Side-chain changes in a minibinder for an Eagleeyevirus metalloprotease

The target was an Eagleeyevirus metalloprotease, or possibly one domain of it: MGRRADETPGWAAYAEEHEITSTSKIPDGREIGTLSFYVPSRNEVYISVHHPGGSVNVYTHELGHAIDFQWQGGGKTISNDPEWVKLHEENILNNESIYYYYRTGSNGTALSGRKELFAEGFAIYNQYGYNRLVSFVGSKAVADKIIEIWTKYGVIK

The starting design was a 63-residue minibinder: SISEEDVDILYDVLKKLGKKFKFRSLSDEELREVARRNVSFLIRNGYSISEFVKKFKEYFGLQ

Predicted structure:
Amino acid sequence: MGRRADETPGWAAYAEEHEITSTSKIPDGREIGTLSFYVPSRNEVYISVHHPGGSVNVYTHELGHAIDFQWQGGGKTISNDPEWVKLHEENILNNESIYYYYRTGSNGTALSGRKELFAEGFAIYNQYGYNRLVSFVGSKAVADKIIEIWTKYGVIK
Amino acid sequence: SISEEDVDILYDVLKKLGKKFKFRSLSDEELREVARRNVSFLIRNGYSISEFVKKFKEYFGLQ
Repeated sequence: MGRRADETPGWAAYAEEHEITSTSKIPDGREIGTLSFYVPSRNEVYISVHHPGGSVNVYTHELGHAIDFQWQGGGKTISNDPEWVKLHEENILNNESIYYYYRTGSNGTALSGRKELFAEGFAIYNQYGYNRLVSFVGSKAVADKIIEIWTKYGVIK
Repeated sequence: SISEEDVDILYDVLKKLGKKFKFRSLSDEELREVARRNVSFLIRNGYSISEFVKKFKEYFGLQ
């Protein structure tokens, strides 16, 4: 283990940009400040999914996080695009028919929920296709918007 | 068709990911099928598997 993730250079700036607090807790009681790992080659801190029963494929879900983050570089994520923020806020954040993890994520924030929606939506689309994505978000219009944003960023062609 | 080298590359990194983050165990055959499916998806959507895996390793702190 060694050092807490929140003690590494760059963590505070990343946390502020992503609206996280090092002492906030995920549902299993662990502090967010200990959950990330420092990646010197990217100068970034990652906060990963810890709910293994909540994904159609946990490996594909994690590929989704990497796509959300790595293709933009510089700490920007596709899931912070204003259109993604809007679709999540208007259709997901307060939609109780959708599992809480895709609404407020690992730390109870809309930002975390947006990242988890991206990763699991990617896993579902990759593995089961469009109709299961529609079922996942409860709306053809929302699924179509997700596809539009993914196409815009080159996640899919 | 997808190359077995690409499948091997992704399979190896997924195995490391599962060990590091303590994912539920899959059989080697199951994990290789996950790798094959994702290689197919990535290639179909214009990714280079070796470059994707390099960035993936950096993101998750894998060797």

The site centered on the target helix carrying Y59, E62, L63, A66 and I67. Binder L14, F23, L26 and L31 gathered around target Y59, while binder F52 and F56 covered target L63. Binder helix 2 reached toward target F122 and N126, and the following loop met the target's C-terminal residues. Below, target residues are labeled as such, and all others belong to the binder. Every structure and binding outcome here was computed, not measured.

1. Relative to the starting design, F23M/Y47W made a better predicted binder. In the first loop, M23 kept the contacts with target V58 and Y59 and exchanged target E62 for V49, a more natural partner for a nonpolar side chain. In the second loop, W47 packed against target I67 and V155 instead of W71, keeping a hydrogen bond to the backbone of target V155 but not G154. The pose shifted, and the R24 backbone gained a hydrogen bond to target Y59. Either mutation could have supplied the benefit, and both entered the working design.

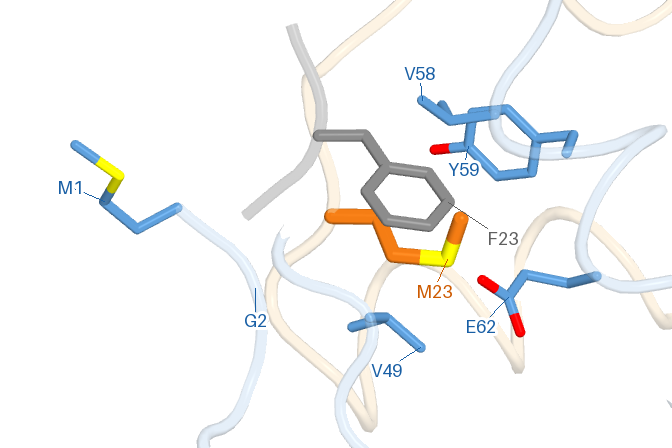
F23M near target V49, V58, Y59 and E62, with the old side chain gray, the new one orange and target residues blue. Throughout, dashed lines are the polar contacts of just the one model drawn; the text counts only contacts that most of the models share.

2. G46N was predicted to be affinity-reducing. Asparagine lay against target K157, which glycine had only grazed, but the binder shifted and W47 lost its hydrogen bond to the target V155 backbone. The loop may have needed the backbone freedom of glycine, and G46 was retained.

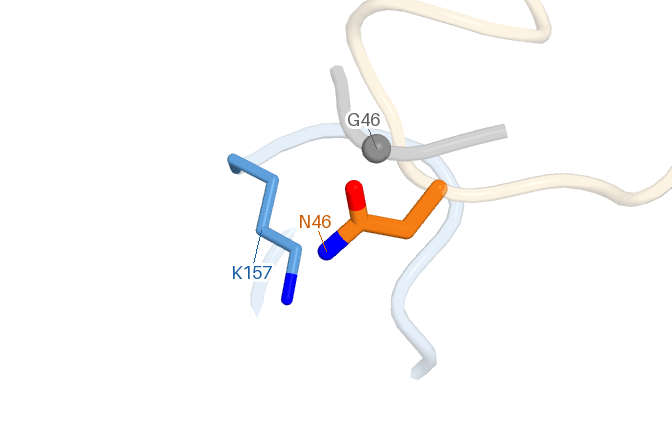
G46N beside target K157.

3. In the N38T variant, the modeled interaction was greatly weakened. From helix 2, N38 had hydrogen-bonded to target T60 and N126 and touched target L63. Threonine kept only the last contact. The shorter, branched side chain apparently gave up partners without reaching any replacements, and it was discarded.

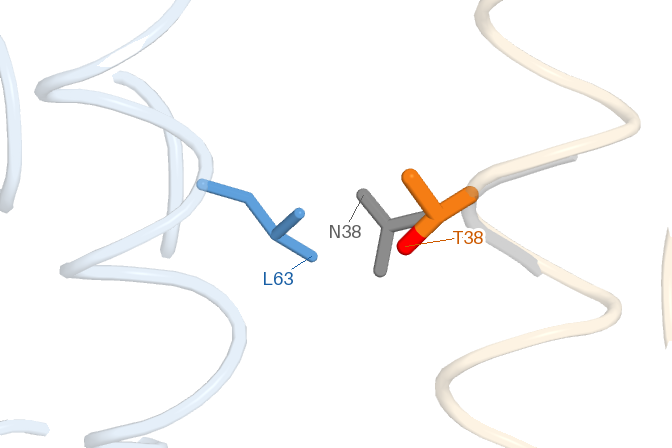
N38T beside target L63, with the old binder superimposed on the new pose.

4. Predicted binding after N38P was much weaker. The variant could not be placed reliably, so its contacts were unknown. Proline cannot make the side-chain hydrogen bonds of asparagine and lacks the backbone NH that sustains a helix, so it may have distorted helix 2. The working design was unchanged.

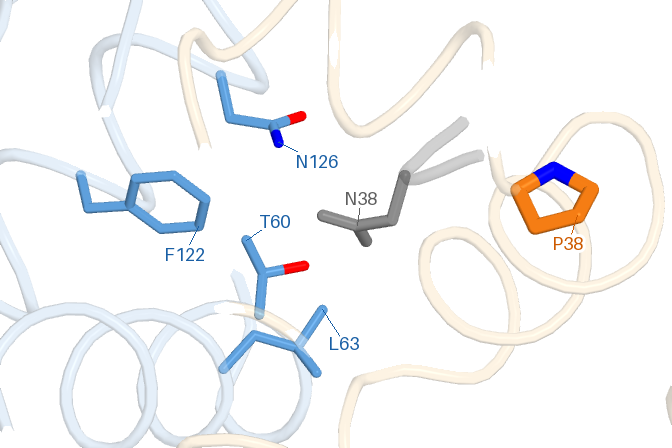
N38P overlaid on the earlier pose, near target T60, L63, F122 and N126.

5. Relative to the working design, N38R/F52L made a far poorer predicted binder. No dependable pose emerged. Arginine may have been too long or too highly charged for the space beside target L63, while leucine would offer less surface where F52, in helix 3, had covered target L63 and I67. The effects could not be separated, and neither mutation was kept.

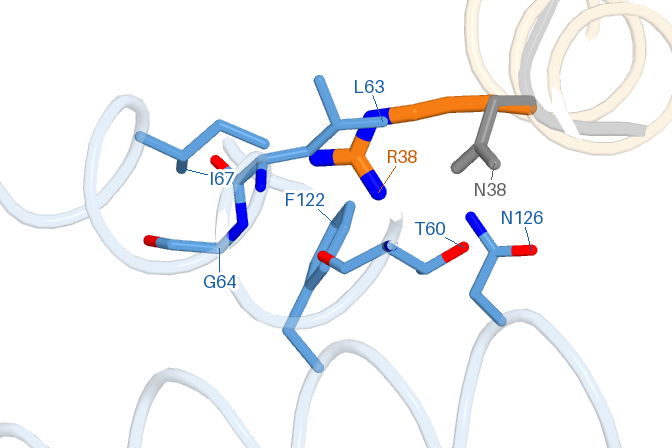
N38R overlaid on the earlier pose, near target T60, L63, I67 and N126.

6. L14M/F56W was predicted to be strongly affinity-reducing. L14 in helix 1 had touched target Y59 and L63, and F56 in helix 3 had rested on target L63 and A66. Both replacements were hydrophobic, yet the model found no convincing arrangement, which suggested that shape mattered at one or both positions. The pair was dropped.

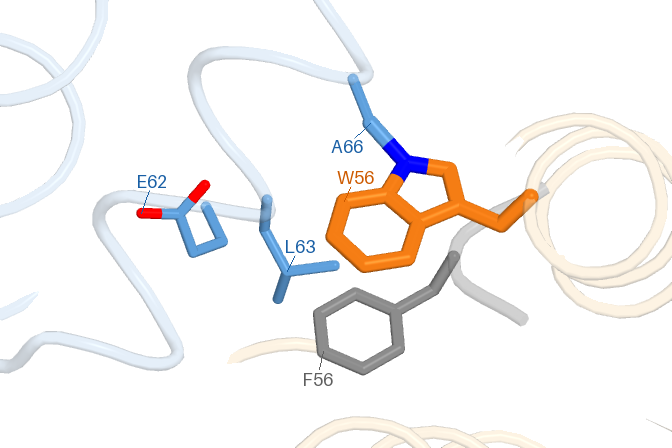
F56W with target E62, L63 and A66.

7. In the K22N variant, the computed interaction was weakened. K22, in the first loop, had no persistent partner on the target, and asparagine merely brushed target Y38. These contacts did not explain the loss, and lysine stayed.

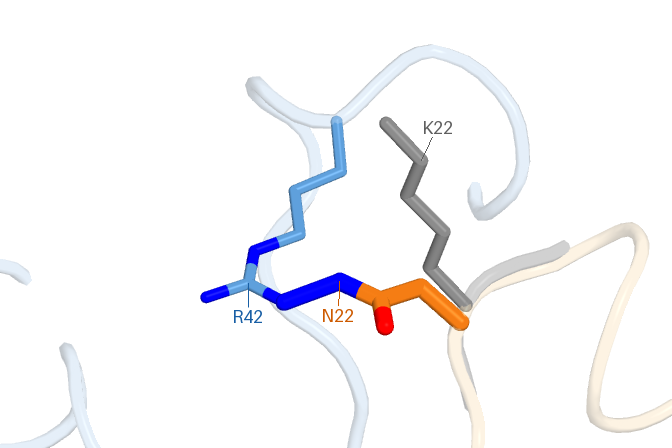
K22N near target R42, with the old binder superimposed on the new pose.

8. Modeled binding after L17H was much weaker. L17 in helix 1 had leaned on target E62, whereas histidine made no lasting contact. The binder shifted, gaining some packing elsewhere but separating V34 from target N57. Leucine can pack against the methylene groups of glutamate, and a polar ring probably filled this role poorly. L17 was retained.

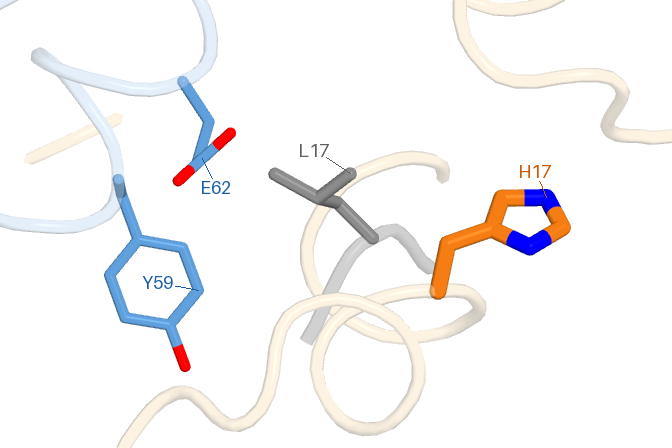
L17H with target Y59 and E62.

9. Relative to the working design, Y59F/F60Y made a better predicted binder. These mutations in effect moved a hydroxyl between neighbors in helix 3. F59 still covered target H65, A66 and F69 but left target V45, which Y60 and F21 now touched. Y60 preserved the packing against target E62 and added hydrogen bonds to its side chain and backbone. Those bonds were a plausible source of the gain, although neither mutation was tested alone. Both were carried forward.

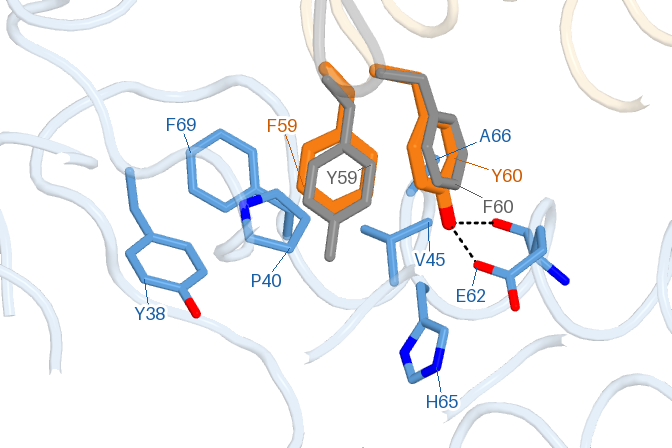
Y59F/F60Y with target V45, E62, H65, A66 and F69, the old binder superimposed on the new pose.

10. K22N/N45E was predicted to reduce affinity sharply. Position 22 remained without a stable partner. N45 in helix 2 had packed against target I156 and hydrogen-bonded to the target K157 backbone, but glutamate only skimmed target Q72, G154 and V155. The pose shifted, and F41 and W47 lost some packing. A carboxylate cannot donate a hydrogen bond as an amide can, which may have compounded the penalty seen earlier for K22N. Both were rejected.

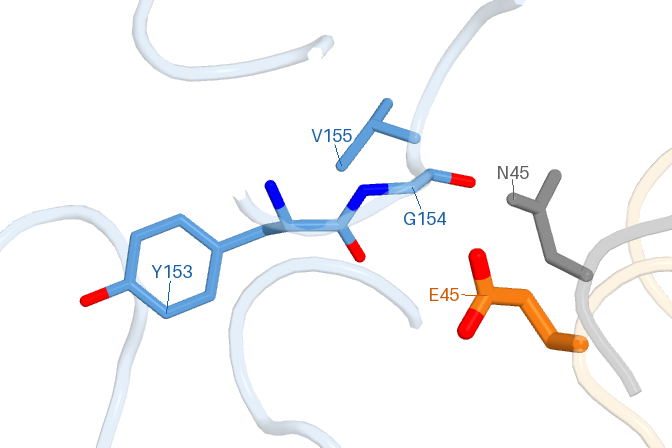
N45E near target Y153, G154 and V155, with the old binder superimposed on the new pose.

11. In the V34Q/F56M variant, the predicted interaction was weakened. V34 in helix 2 had simply touched target N57, whereas glutamine hydrogen-bonded to target N57 and T60 and met target Y59. However, M56 lacked the contact with target A66, L14 left target L63, and N38 lost its bond to target N126. The new polar contacts apparently did not repay these losses, and the pair was set aside.

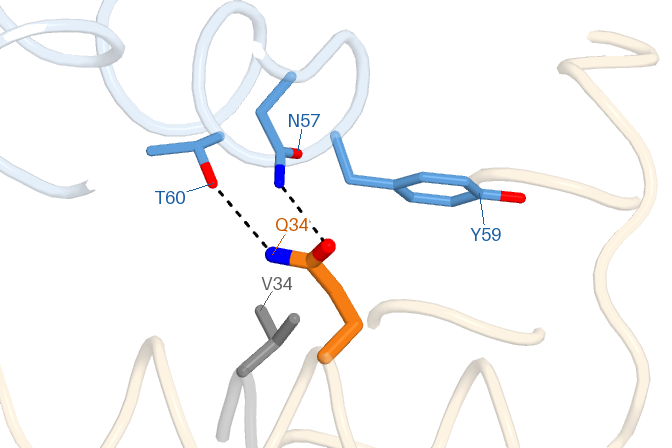
V34Q with target N57, Y59 and T60.

12. Computed binding after M23W/W47L was much weaker. W23 added target E62 to the contacts with target V58 and Y59. W47 had by now settled against target I67 and W71, and leucine reached only the latter. In the shifted pose, F59 left target H65 and A66, and F21 left target V45. Adding bulk to one loop while removing it from the other may have tilted the binder. Neither mutation was adopted.

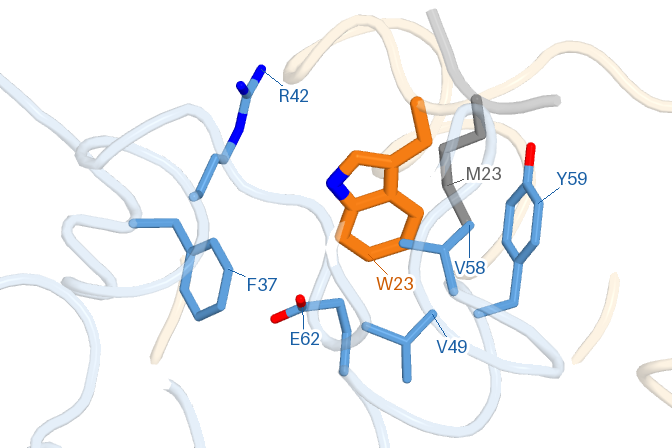
M23W with target V49, V58, Y59 and E62.

13. Relative to the working design, F56W alone made a far poorer predicted binder. As in variant 6, no trustworthy pose was found, this time without L14M. The space over target L63 and A66 probably accommodated a phenyl ring but not the larger indole, and F56 remained.

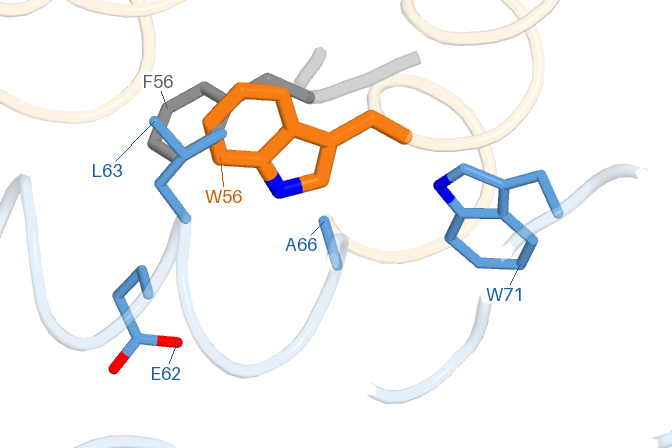
F56W with target E62, L63, A66 and W71.

14. L10Q/W47V was predicted to be strongly affinity-reducing. The model could not position this variant with confidence. Valine was probably too small to span target I67 and W71 as W47 had. L10 had only grazed target L63, but a polar replacement in helix 1 might have disturbed the binder's own packing. The cause remained unresolved, and both were discarded.

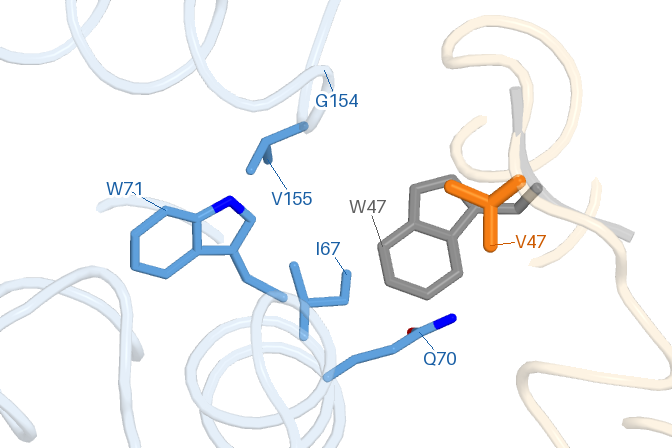
W47V with target I67, W71, G154 and V155.

15. In the K22H/R37K variant, the modeled interaction was weakened. H22 gained only a glancing contact with target V45. In helix 2, R37 had packed against target Q127, whereas lysine scarcely reached target N126 and Q127. L14 and F21 also lost packing. Lysine preserved the charge but may have been a poor substitute for the broad guanidinium group, although K22H could equally have contributed. Neither was kept.

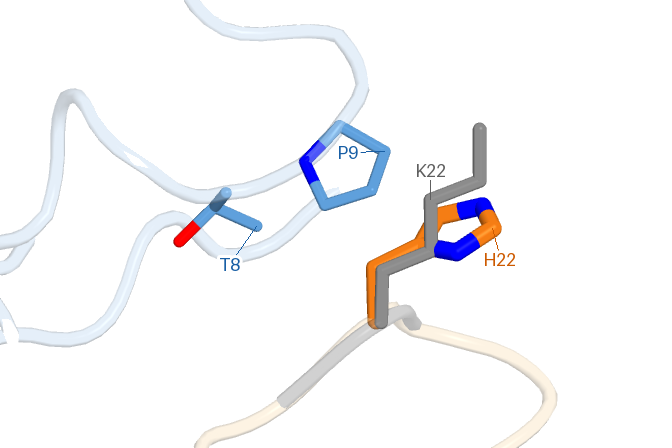
K22H near target T8 and P9, with the old binder superimposed on the new pose.

16. Predicted binding after N38H was stronger. Histidine gave up the hydrogen bonds to target T60 and N126, as threonine had, but extended the packing from target L63 to I67 and F122. Nearby, R37 gained a hydrogen bond to target Q127, F41 exchanged target Y125 for V155, and F52 reached target A66, while V34 left target N57. A compact ring apparently filled this largely hydrophobic space well enough to outweigh the lost bonds. H38 joined the working design.

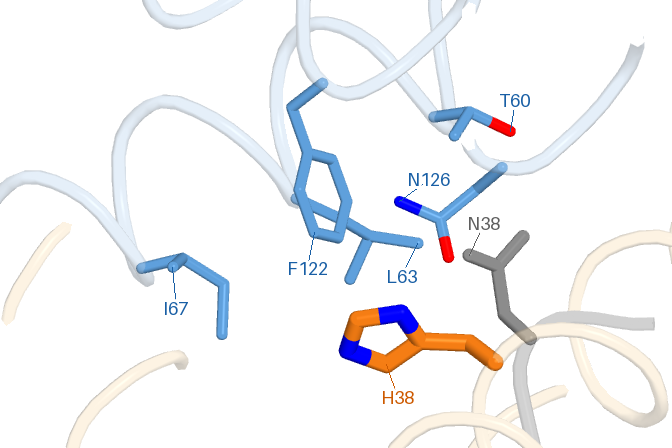
N38H with target T60, L63, I67, F122 and N126.

17. Relative to the working design, K55P made a far poorer predicted binder. K55 had no consistent target contact at this stage, yet the variant yielded no reliable pose. Proline probably disrupted helix 3, which presented F52, F56, F59 and Y60 to the target. Lysine was retained.

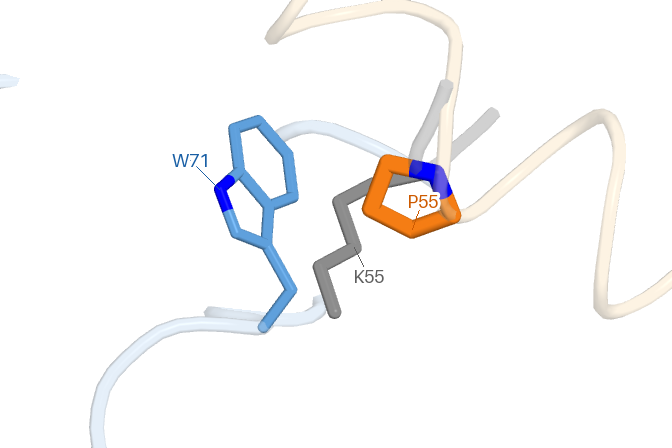
K55P overlaid on the earlier pose, near target W71.

18. R37F/Y60N was predicted to reduce affinity greatly. Its placement was too uncertain to assign contacts. Phenylalanine could not reproduce the hydrogen bond from R37 to target Q127, and asparagine was probably too short to bridge target V45 and E62 as Y60 had. Either loss might have sufficed, and the pair was dropped.

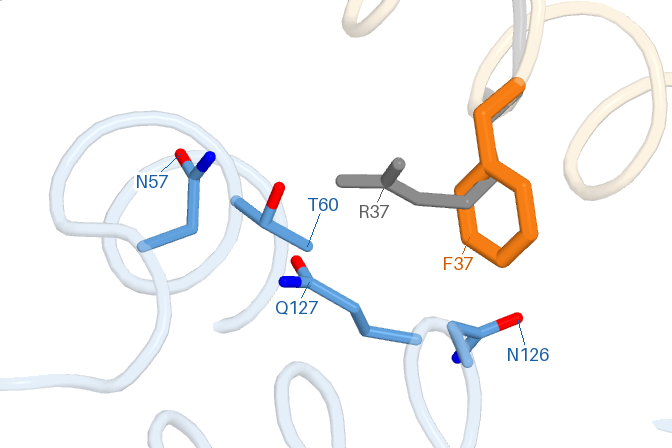
R37F overlaid on the earlier pose, near target N57, T60, N126 and Q127.

19. In the F21Y/F59Y variant, the computed interaction was greatly weakened. F21, at the end of helix 1, had touched target V45 and hydrogen-bonded through its backbone to target H50, but tyrosine held neither contact. Binder Y59 kept target H65 and F69 but lost target A66. H38 gained hydrogen bonds to target T60 and N126, while R37 and W47 lost theirs to target Q127 and V155. One or both added hydroxyls may have unsettled the packing, and neither was kept.

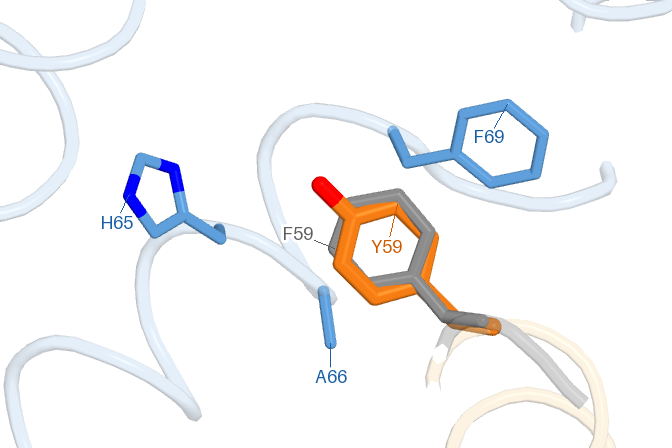
F59Y with target H65, A66 and F69.

The best design was variant 16, which carried F23M/N38H/Y47W/Y59F/F60Y. It had a confidently modeled interface and was predicted to bind far better than the starting design.

Its sequence was: SISEEDVDILYDVLKKLGKKFKMRSLSDEELREVARRHVSFLIRNGWSISEFVKKFKEFYGLQ

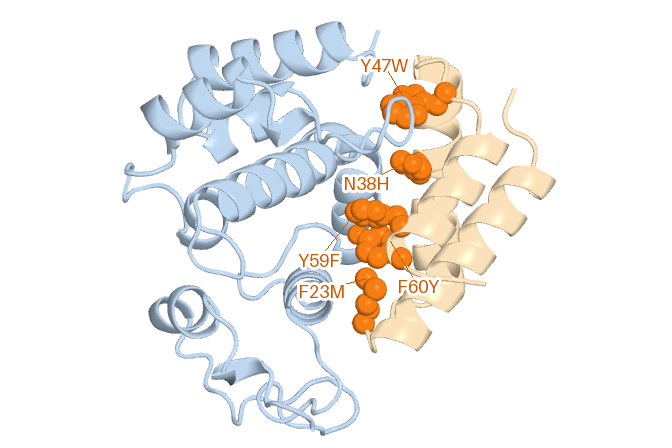
The final complex, with the target pale blue, the binder pale orange and side chains that differ from the start shown as orange spheres.

Against this target, the predictions favored closely fitted rings along the central target helix: H38 against target L63, I67 and F122, F52 and F56 over target L63 and A66, and F59 beside target H65 and F69. On one flank, they favored nonpolar L14, L17, F21 and M23 around target V45, V58, Y59 and E62, with Y60 supplying both packing and hydrogen bonds to target E62. On the other, they favored aromatic F41 and W47, hydrogen bonds from N45 and W47 to the target's C-terminal backbone, and R37 at target Q127.

The predictions disfavored proline within the helices, tryptophan at 56, histidine at 17, threonine at 38, and asparagine in place of K22 or G46. Smaller residues at 47 and 60, arginine at 38 and glutamate at 45 also fared badly, though only in paired mutations. Added hydrogen bonds appeared to help predicted binding only when the surrounding packing largely survived.